Biochemist: The target is acylphosphatase: MSNVRAHVYIRGHVLGVFFRATTKEKASEYGIHGWVKNCTDGRVEAVFEGKKEAVDKIIDWCWKGPAGAFVEEMQVHKEEHSDAFDGFSIIF

The starting antibody Fv, numbered sequentially along each chain, is: VH: QVQLVQSGAEVKKPGSSVKVSCKASGYTSKSSFISWVRQAPGQGLEWIGGILLPSGKTNYNAKFQGRVTITVDKSTTTAYMELSSLRSEDTAVYFCAREIDLQGDSGFGVWGQGTTVTVSS VL: DIQMTQSPSSLSASVGDRVTITCKASQSIYTDLAWYQQKPGKAPKFLIYAASSLHSGVPDRFSGSGSGTDFTLTISSLQPEDFATYFCQQLLDDTLTFGQGTKLEIK

Here is the predicted structure of the unmutated complex.
């Protein structure tokens, strides 16, 4: 199986638009583990772990985001899969 | 239902450390973010930091950075918060709390009963 | 940090009164605000999330409103069990700041 981990930073009008909650819903839908948080610098930060196809899919969704969001930039860092998570969580 | 059960009250001298435990009961091993919040007598609530289970990823309020360590024992589903270099102003009730993780709800929906820590000289 | 300022600090009211408590944020938090009720010697109880959504099991006499910087919690007809301290909390960023609390006392 080709499992991957992506560490993502999302910038734009992305806070206060339910980005965290909607990302969690999509992660559950796609079978993605990891977490999502809002940062004090105004970005959304997430870690996505799962099959490559699913991780690519949620990253593609992140460019759209929830209704009301406007994504200007995204940084994606590939990381080694560590099997560290057993679900997807909103964190702080 | 998940309950958070905390360790008992502590009396400490200034300069020492305290370690409070928070055990999740109700048998979920799903990823959970466990936060620590304190309340000084007659005062408001203050977020200290939290830890994501099971990964152990932590985040701390900058006010407490350097004095607080939050850890987890995965085998017992118990989170710990240790606060060092105690001062009298650290006298408070310390709560653990878990965010409600139902369909994107936000906020701390499950709270431990609280642990009173008294720092007296 | 995003500061949350509640008013009033305390108020007295009678059973059956309509009560409004306000919370102001030092910058826009959109609708990322929660309300809690706390009785003496007890942990806080979750009431409202996303500024206006009632948590499961909360009586419908409680309501929340507002967005941006100005938020209110309203109790439409005060009951004896509603005498408590109420806190708001911003959840926009990872500083998770609480308001200082509003104590609601029986008149």
């Amino acid at each position: 199986m080709s499992n991957v981990r992506a560490h993502v930073y999302i910038r734009g009008h992305v806070l206060g638009v339910f980005f965290r909650a909607t990302t969690k819903e999509k992660a559950s839908e796609y079978g993605i583990h990891g977490w999502v948080k809002n940062c004090t610098d105004g970005r959304v930060e997430a870690v996505f772990e799962g099959k490559k196809e699913a991780v690519d899919k949620i990253i593609d969704w992140c460019w759209k985001g929830p209704a009301g969001a406007f994504v200007e930039e995204m940084q994606v860092h590939k990381e080694e899969h560590s099997d560290a998570f057993d679900g997807f969580s909103i964190i702080f | 239902q998940v309950q958070l059960v905390q360790s008992g009250a502590e009396v400490k001298k200034p300069g020492s450390s305290v370690k409070v435990s928070c055990k999740a009961s109700g048998y979920t091993s799903k990823s959970s973010f466990i936060s620590w919040v304190r309340q000084a007598p007659g005062q408001g609530l203050e977020w200290i930091g939290g830890i994501l289970l099971p990964s152990g990823k932590t985040n701390y309020n900058a006010k407490f950075q350097g004095r607080v360590t939050i850890t987890v024992d995965k085998s017992t589903t118990t989170a710990y918060m240790e606060l060092s270099s105690l001062r009298s102003e650290d006298t408070a009730v310390y709560f653990c709390a878990r965010e409600i993780d139902l369909q994107g709800d936000s906020g701390f929906g499950v709270w431990g009963q609280g642990t009173t820590v008294t720092v007296s000289s | 940090d995003i500061q949350m300022t509640q008013s009033p600090s305390s108020l007295s009211a009678s059973v059956g009164d309509r009560v409004t408590i306000t919370c102001k944020a030092s910058q826009s938090i959109y609708t990322d605000l929660a309300w809690y009720q706390q009785k003496p010697g007890k942990a806080p109880k979750f009431l409202i999330y996303a500024a206006s959504s009632l948590h499961s099991g909360v009586p419908d006499r409680f309501s929340g409103s507002g967005s941006g910087t100005d938020f209110t919690l309203t109790i439409s007809s005060l009951q004896p069990e509603d005498f408590a301290t109420y806190f708001c909390q911003q959840l926009l960023d990872d500083t998770l700041t609480f308001g200082q609390g509003t104590k609601l006392e029986i008149k």

Structural biologist: All structures and binding effects here are computed predictions, untested by experiment.

Biochemist: Heavy Pro54 touches target Asp86, and light Tyr30 lies against target His13, Leu15 and Gly16. Would the heavy P54Y + light Y30Q variant be preferred over the start?

Structural biologist: No, the start is predicted to bind far better and remains the baseline. The variant has no reliable pose. Losing either ring could matter, but their effects cannot be separated.

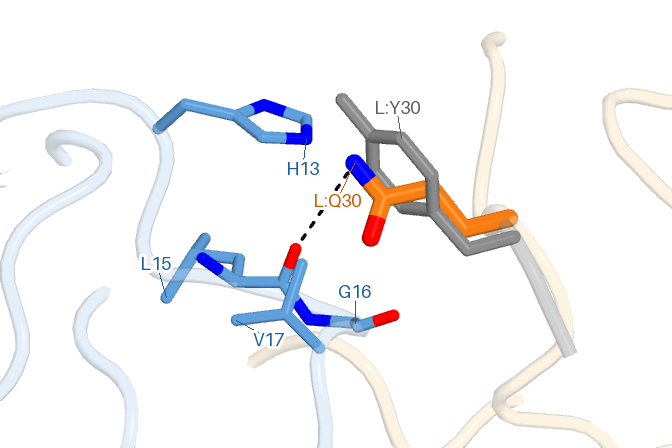
Light Y30Q is shown with the old side chain gray, the new one orange, and target His13, Leu15, Gly16 and Val17 blue. Each close-up shows one of several predicted models, with close polar atoms joined by dashes; the text counts only contacts that most of the models share.

Biochemist: Heavy Phe33 contacts target Ile91 and Phe92. Light Leu92 touches target Leu15, and its backbone hydrogen-bonds to target Asn38. Would heavy F33I + light L92N make the binder better?

Structural biologist: Probably not; predicted binding is far worse, with no convincing placement. Both mutations reduce nonpolar surface, which may be the cost.

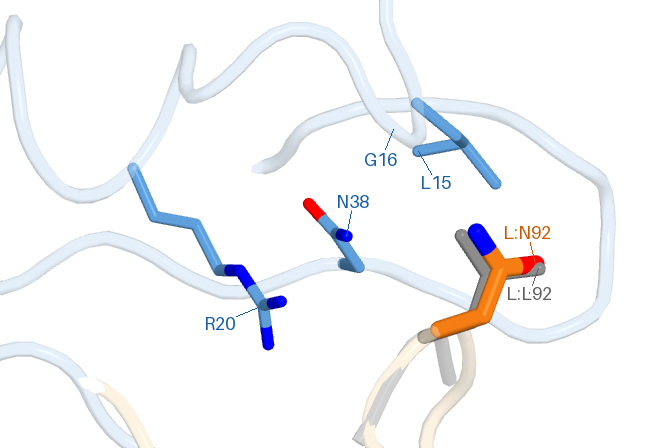
Light L92N is overlaid on the earlier pose beside target Leu15, Gly16, Arg20 and Asn38.

Biochemist: Heavy Asp105 has no consistent target contact. What would you anticipate from heavy D105P?

Structural biologist: A predicted improvement, so this becomes the baseline. Proline nestles against target Arg20, Ile90 and Phe92, plausibly adding nonpolar contact while stiffening CDR-H3. The backbones of light Leu92 and Asp94 gain hydrogen bonds to target Arg20 and Asn38, respectively, although light Tyr30 loses target His13 and light Leu92 loses target Leu15.

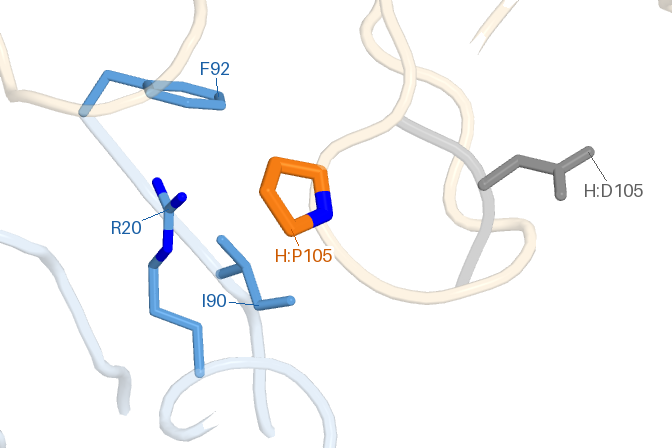
Heavy D105P appears with target Arg20, Ile90 and Phe92, the earlier binder overlaid on the variant's pose.

Biochemist: Heavy Lys57 rests on target Trp35 and Ile91, close to target Lys37, while heavy Gln103 grazes target Ala21. Is heavy K57Y + Q103G positive, negative or null for affinity?

Structural biologist: Positive, most likely, with a large predicted gain, and both mutations join the baseline. The two positions keep their packing partners. Tyrosine may suit the hydrophobic patch while removing repulsion from target Lys37, and glycine may help the loop turn, but neither can take sole credit.

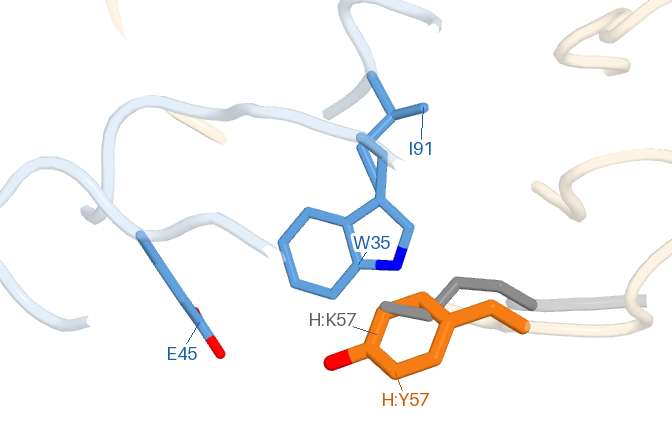
Heavy K57Y is shown with target Trp35, Glu45 and Ile91.

Biochemist: Heavy Tyr57 now covers target Trp35 and Ile91, and the light Leu92 backbone hydrogen-bonds to target Arg20 and Asn38. Would heavy Y57D + light L92V be preferred over the baseline?

Structural biologist: No, the baseline is expected to bind far better. The variant's pose is uncertain. Aspartate may be a poor match for that nonpolar surface, or branched valine may disturb the CDR-L3 backbone.

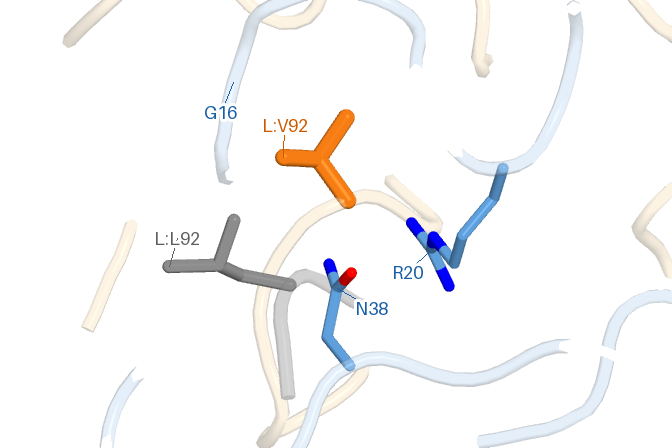
Light L92V is shown with target Gly16, Arg20 and Asn38.

Biochemist: Heavy Gly104 only brushes target Ala21 and Ile90. Would heavy G104L make the binder better?

Structural biologist: Probably, yes; modeled binding improves, and this is the new baseline. The contacts don't explain it: leucine still only brushes those residues, and heavy Asp101 loses its packing against target Lys24, though their salt bridge remains. Replacing glycine might restrain the loop.

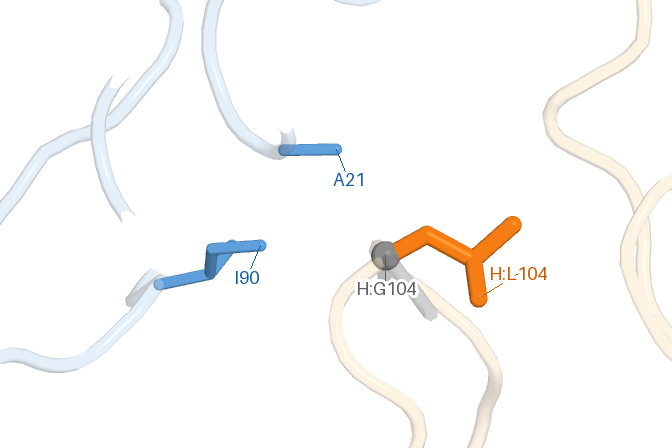
Heavy G104L is shown with target Ala21 and Ile90.

Biochemist: Heavy Pro54 sits against target Asp86. What would you anticipate from heavy P54K?

Structural biologist: Essentially no change in predicted binding, so proline stays. Lysine reaches target Ala84, Phe85 and Asp86, and heavy Ser55 gains a backbone hydrogen bond with target Ala84. The cost of ordering a flexible side chain may offset the added contact.

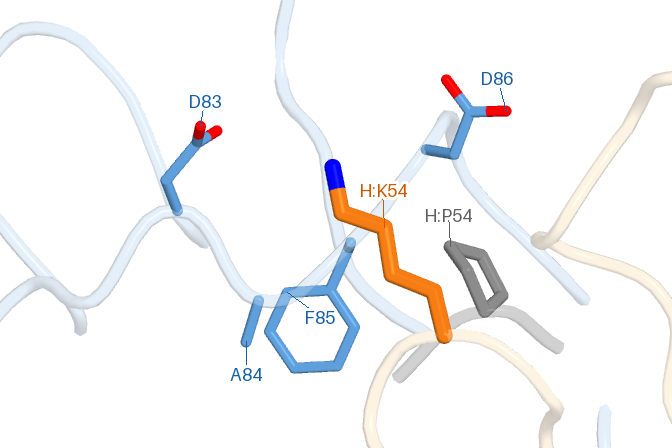
Heavy P54K is shown with target Asp83, Ala84, Phe85 and Asp86.

Biochemist: Heavy Gly103 skims target Ala21, Lys24 and Ile90. Light Leu91 contacts target Phe92 and hydrogen-bonds through its backbone to target Arg20. How do you rate heavy G103W + light L91W for affinity?

Structural biologist: Negative, most likely, by a large predicted margin. No dependable pose emerges. One or both tryptophans may be too bulky, or the loop may need its glycine.

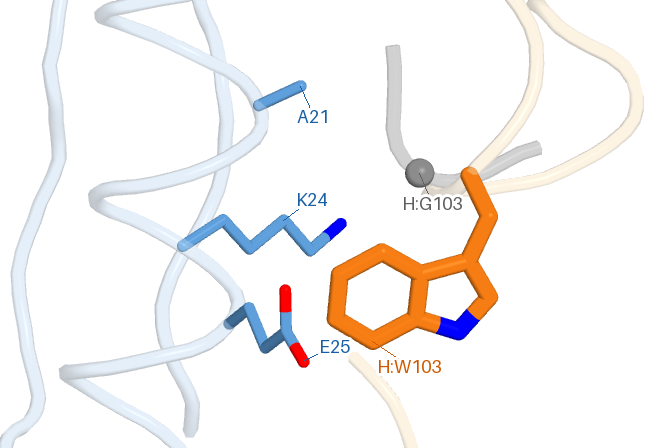
Heavy G103W is shown with target Ala21, Lys24 and Glu25.

Biochemist: Heavy Gly103 and Leu104 both graze target Ala21 and Ile90, and the glycine also skims target Lys24. Would heavy G103M + L104Y be preferred over the baseline?

Structural biologist: No, the baseline is predicted to bind better. Methionine lies along target Lys24 and Glu25, while tyrosine keeps the same marginal contacts as leucine. A nonpolar chain against charged residues may not repay the loss of glycine's flexibility, though tyrosine could also be responsible.

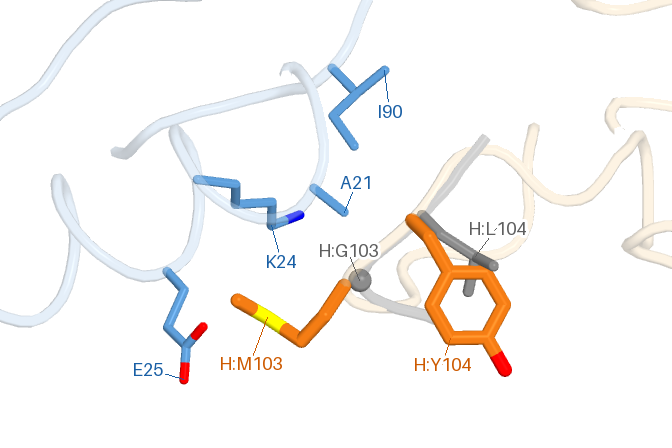
Heavy G103M + L104Y is shown with target Ala21, Lys24, Glu25 and Ile90.

Biochemist: Heavy Glu99 touches target Phe92. Would heavy E99M make the binder better?

Structural biologist: Probably not; it looks worse in the prediction. Methionine still touches target Phe92, so the contacts offer no explanation. Glutamate's polar end may help organize the base of CDR-H3, a job methionine would do poorly.

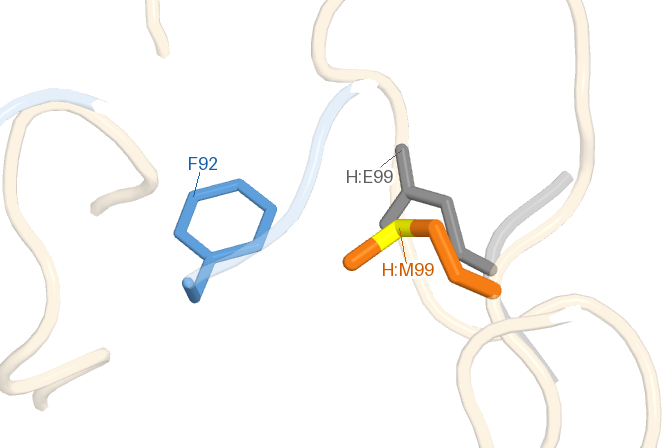
Heavy E99M is shown with target Phe92.

Biochemist: Light Leu91 meets target Phe92 and, through its backbone, target Arg20. Light Asp93 touches target Thr40. What would you anticipate from light L91F + D93N?

Structural biologist: Essentially no predicted change, and the baseline stands. All those contacts persist. This suggests that phenylalanine can stand in for leucine and that the aspartate's charge is dispensable, at least in combination.

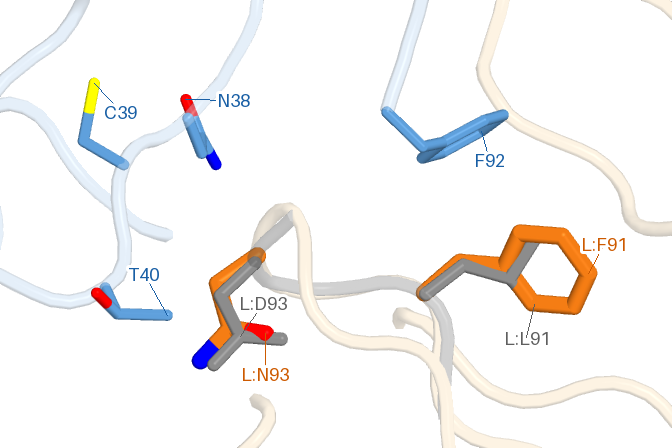
Light L91F + D93N is shown with target Asn38, Cys39, Thr40 and Phe92.

Biochemist: Light Tyr30 covers target Leu15 and Gly16. Light Asp94 contacts target Lys37, Cys39 and Phe92, with a salt bridge to that lysine and a backbone hydrogen bond to target Asn38. How do you rate light Y30P + D94L?

Structural biologist: Negative, most likely, with a large drop in predicted affinity. Proline retains only target Gly16. Leucine gives up the aspartate's contacts for target Thr40, which light Asp93 no longer touches. Losing the salt bridge is a plausible cause, as is losing the aromatic cover.

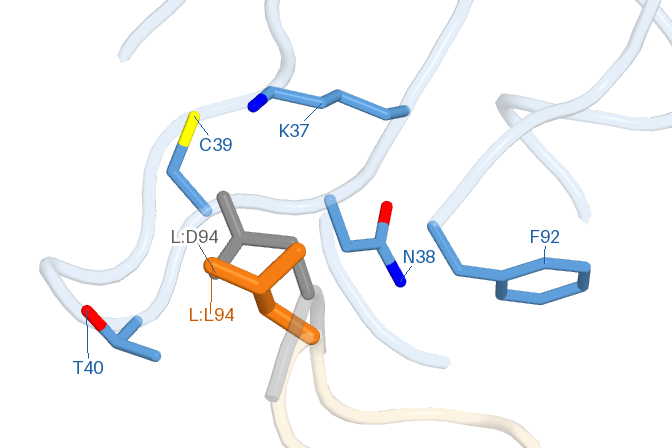
Light D94L is shown with target Lys37, Asn38, Cys39, Thr40 and Phe92.

Biochemist: Heavy Asp101 forms a salt bridge with target Lys24, and light Leu91 engages target Arg20 and Phe92. Would heavy D101K + light L91H be preferred over the baseline?

Structural biologist: No, computed binding strongly favors the baseline, and the variant cannot be placed reliably. Lysine would turn an attractive charge pair into a repulsive one, and histidine may be too polar beside target Phe92. Either could contribute.

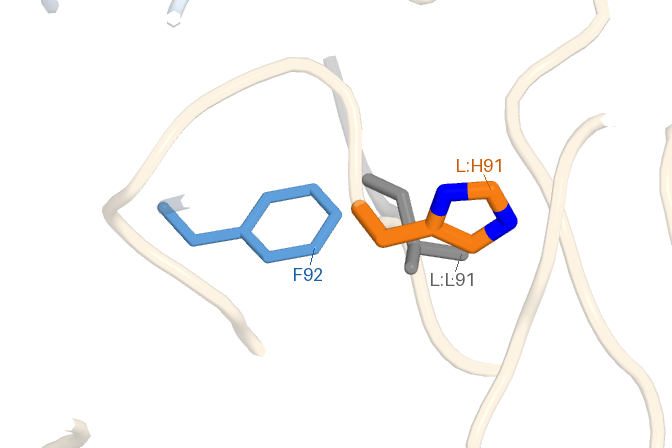
Light L91H is overlaid on the earlier pose beside target Phe92.

Biochemist: Heavy Leu104 makes glancing contact with target Ala21 and Ile90. Would heavy L104V make the binder better?

Structural biologist: Probably not; predicted binding looks unchanged, so leucine stays. Valine makes the same faint contacts, consistent with this position shaping the loop more than filling a pocket.

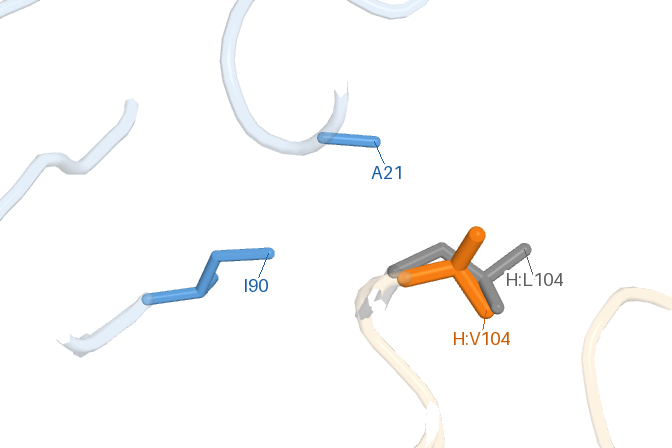
Heavy L104V is shown with target Ala21 and Ile90.

Biochemist: With heavy Glu99 resting against target Phe92, what would you anticipate from heavy E99V?

Structural biologist: A large predicted decline. Valine keeps that contact and heavy Pro54 picks up target Phe85, but light Asp94 loses its backbone hydrogen bond with target Asn38. Since methionine also fares worse, glutamate's charge or polarity may support the surrounding loops.

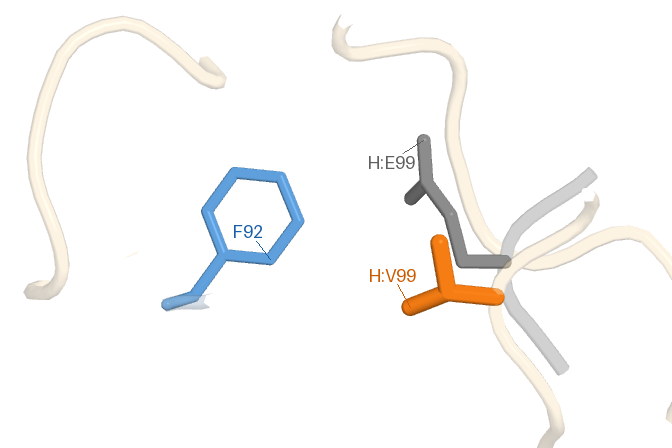
Heavy E99V is shown with target Phe92.

Biochemist: Heavy Asn59 touches target Phe92 and hydrogen-bonds to its backbone. Is heavy N59F positive, negative or null for affinity?

Structural biologist: Negative, most likely, and the predicted loss is large. Phenylalanine cannot make that bond and instead meets target Trp35, Lys37 and Ile91. Heavy Tyr57 trades target Ile91 for target Phe85. Heavy Pro105 and light Asp94 lose target Phe92, although heavy Phe108 gains it. The ring seems to disturb how the target's C-terminus is held.

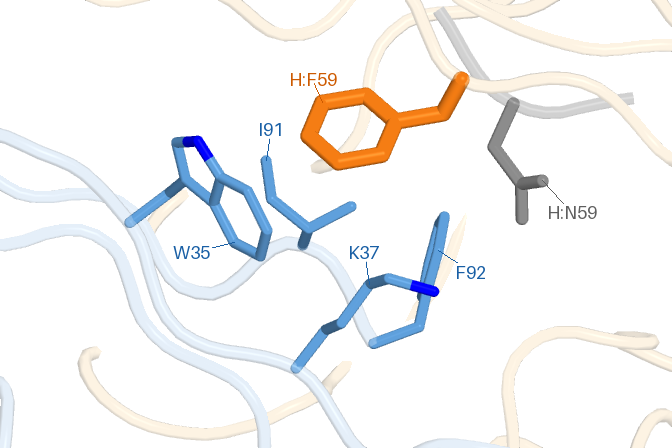
Heavy N59F is shown with target Trp35, Lys37, Ile91 and Phe92.

Biochemist: Which variant ranks best overall?

Structural biologist: The one carrying heavy K57Y + Q103G + G104L + D105P, which has a confidently modeled interface and is predicted to bind far better than the start: VH: QVQLVQSGAEVKKPGSSVKVSCKASGYTSKSSFISWVRQAPGQGLEWIGGILLPSGYTNYNAKFQGRVTITVDKSTTTAYMELSSLRSEDTAVYFCAREIDLGLPSGFGVWGQGTTVTVSS VL: DIQMTQSPSSLSASVGDRVTITCKASQSIYTDLAWYQQKPGKAPKFLIYAASSLHSGVPDRFSGSGSGTDFTLTISSLQPEDFATYFCQQLLDDTLTFGQGTKLEIK

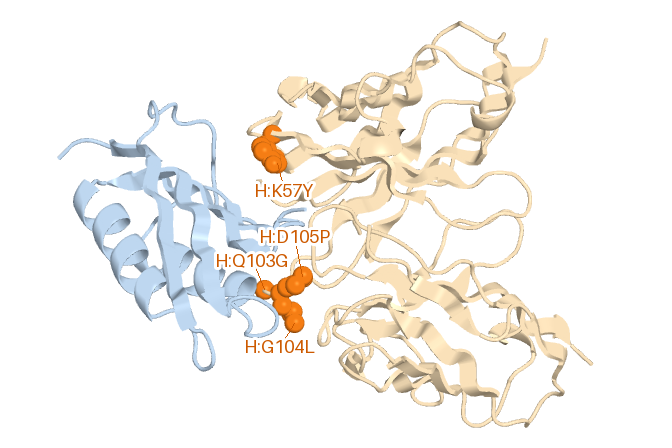
The whole complex shows the target in pale blue and the binder in pale orange, with side chains that differ from the start as orange spheres.

Biochemist: What does this target want from a binder?

Structural biologist: The predictions favor enclosing the target's C-terminal Ile90, Ile91 and Phe92 with nonpolar side chains: heavy Phe33, Leu52 and Pro105, and light Leu91 and Leu96. Heavy Tyr57 adds a ring against target Trp35 and Ile91 and, in the final model, a hydrogen bond to target Lys37. Yet polar residues belong here too, since the hydrophobic replacements tried at heavy Asn59 and Glu99 all fare worse.

Around that center, the favored design pairs acids with the target's bases: heavy Asp101 with Lys24, light Asp32 with Arg20, and light Asp94 with Lys37, though no variant isolates these bridges. The CDR-L3 backbone adds hydrogen bonds to target Arg20 and Asn38. In CDR-H3, the predictions favor proline at 105, leucine or valine at 104 and, less certainly, glycine at 103.

The paired mutations argue more tentatively against removing the rings of heavy Phe33, heavy Tyr57 or light Tyr30, replacing light Leu92, breaking the salt bridges, or putting bulky residues at heavy 103 and tryptophan or histidine at light 91.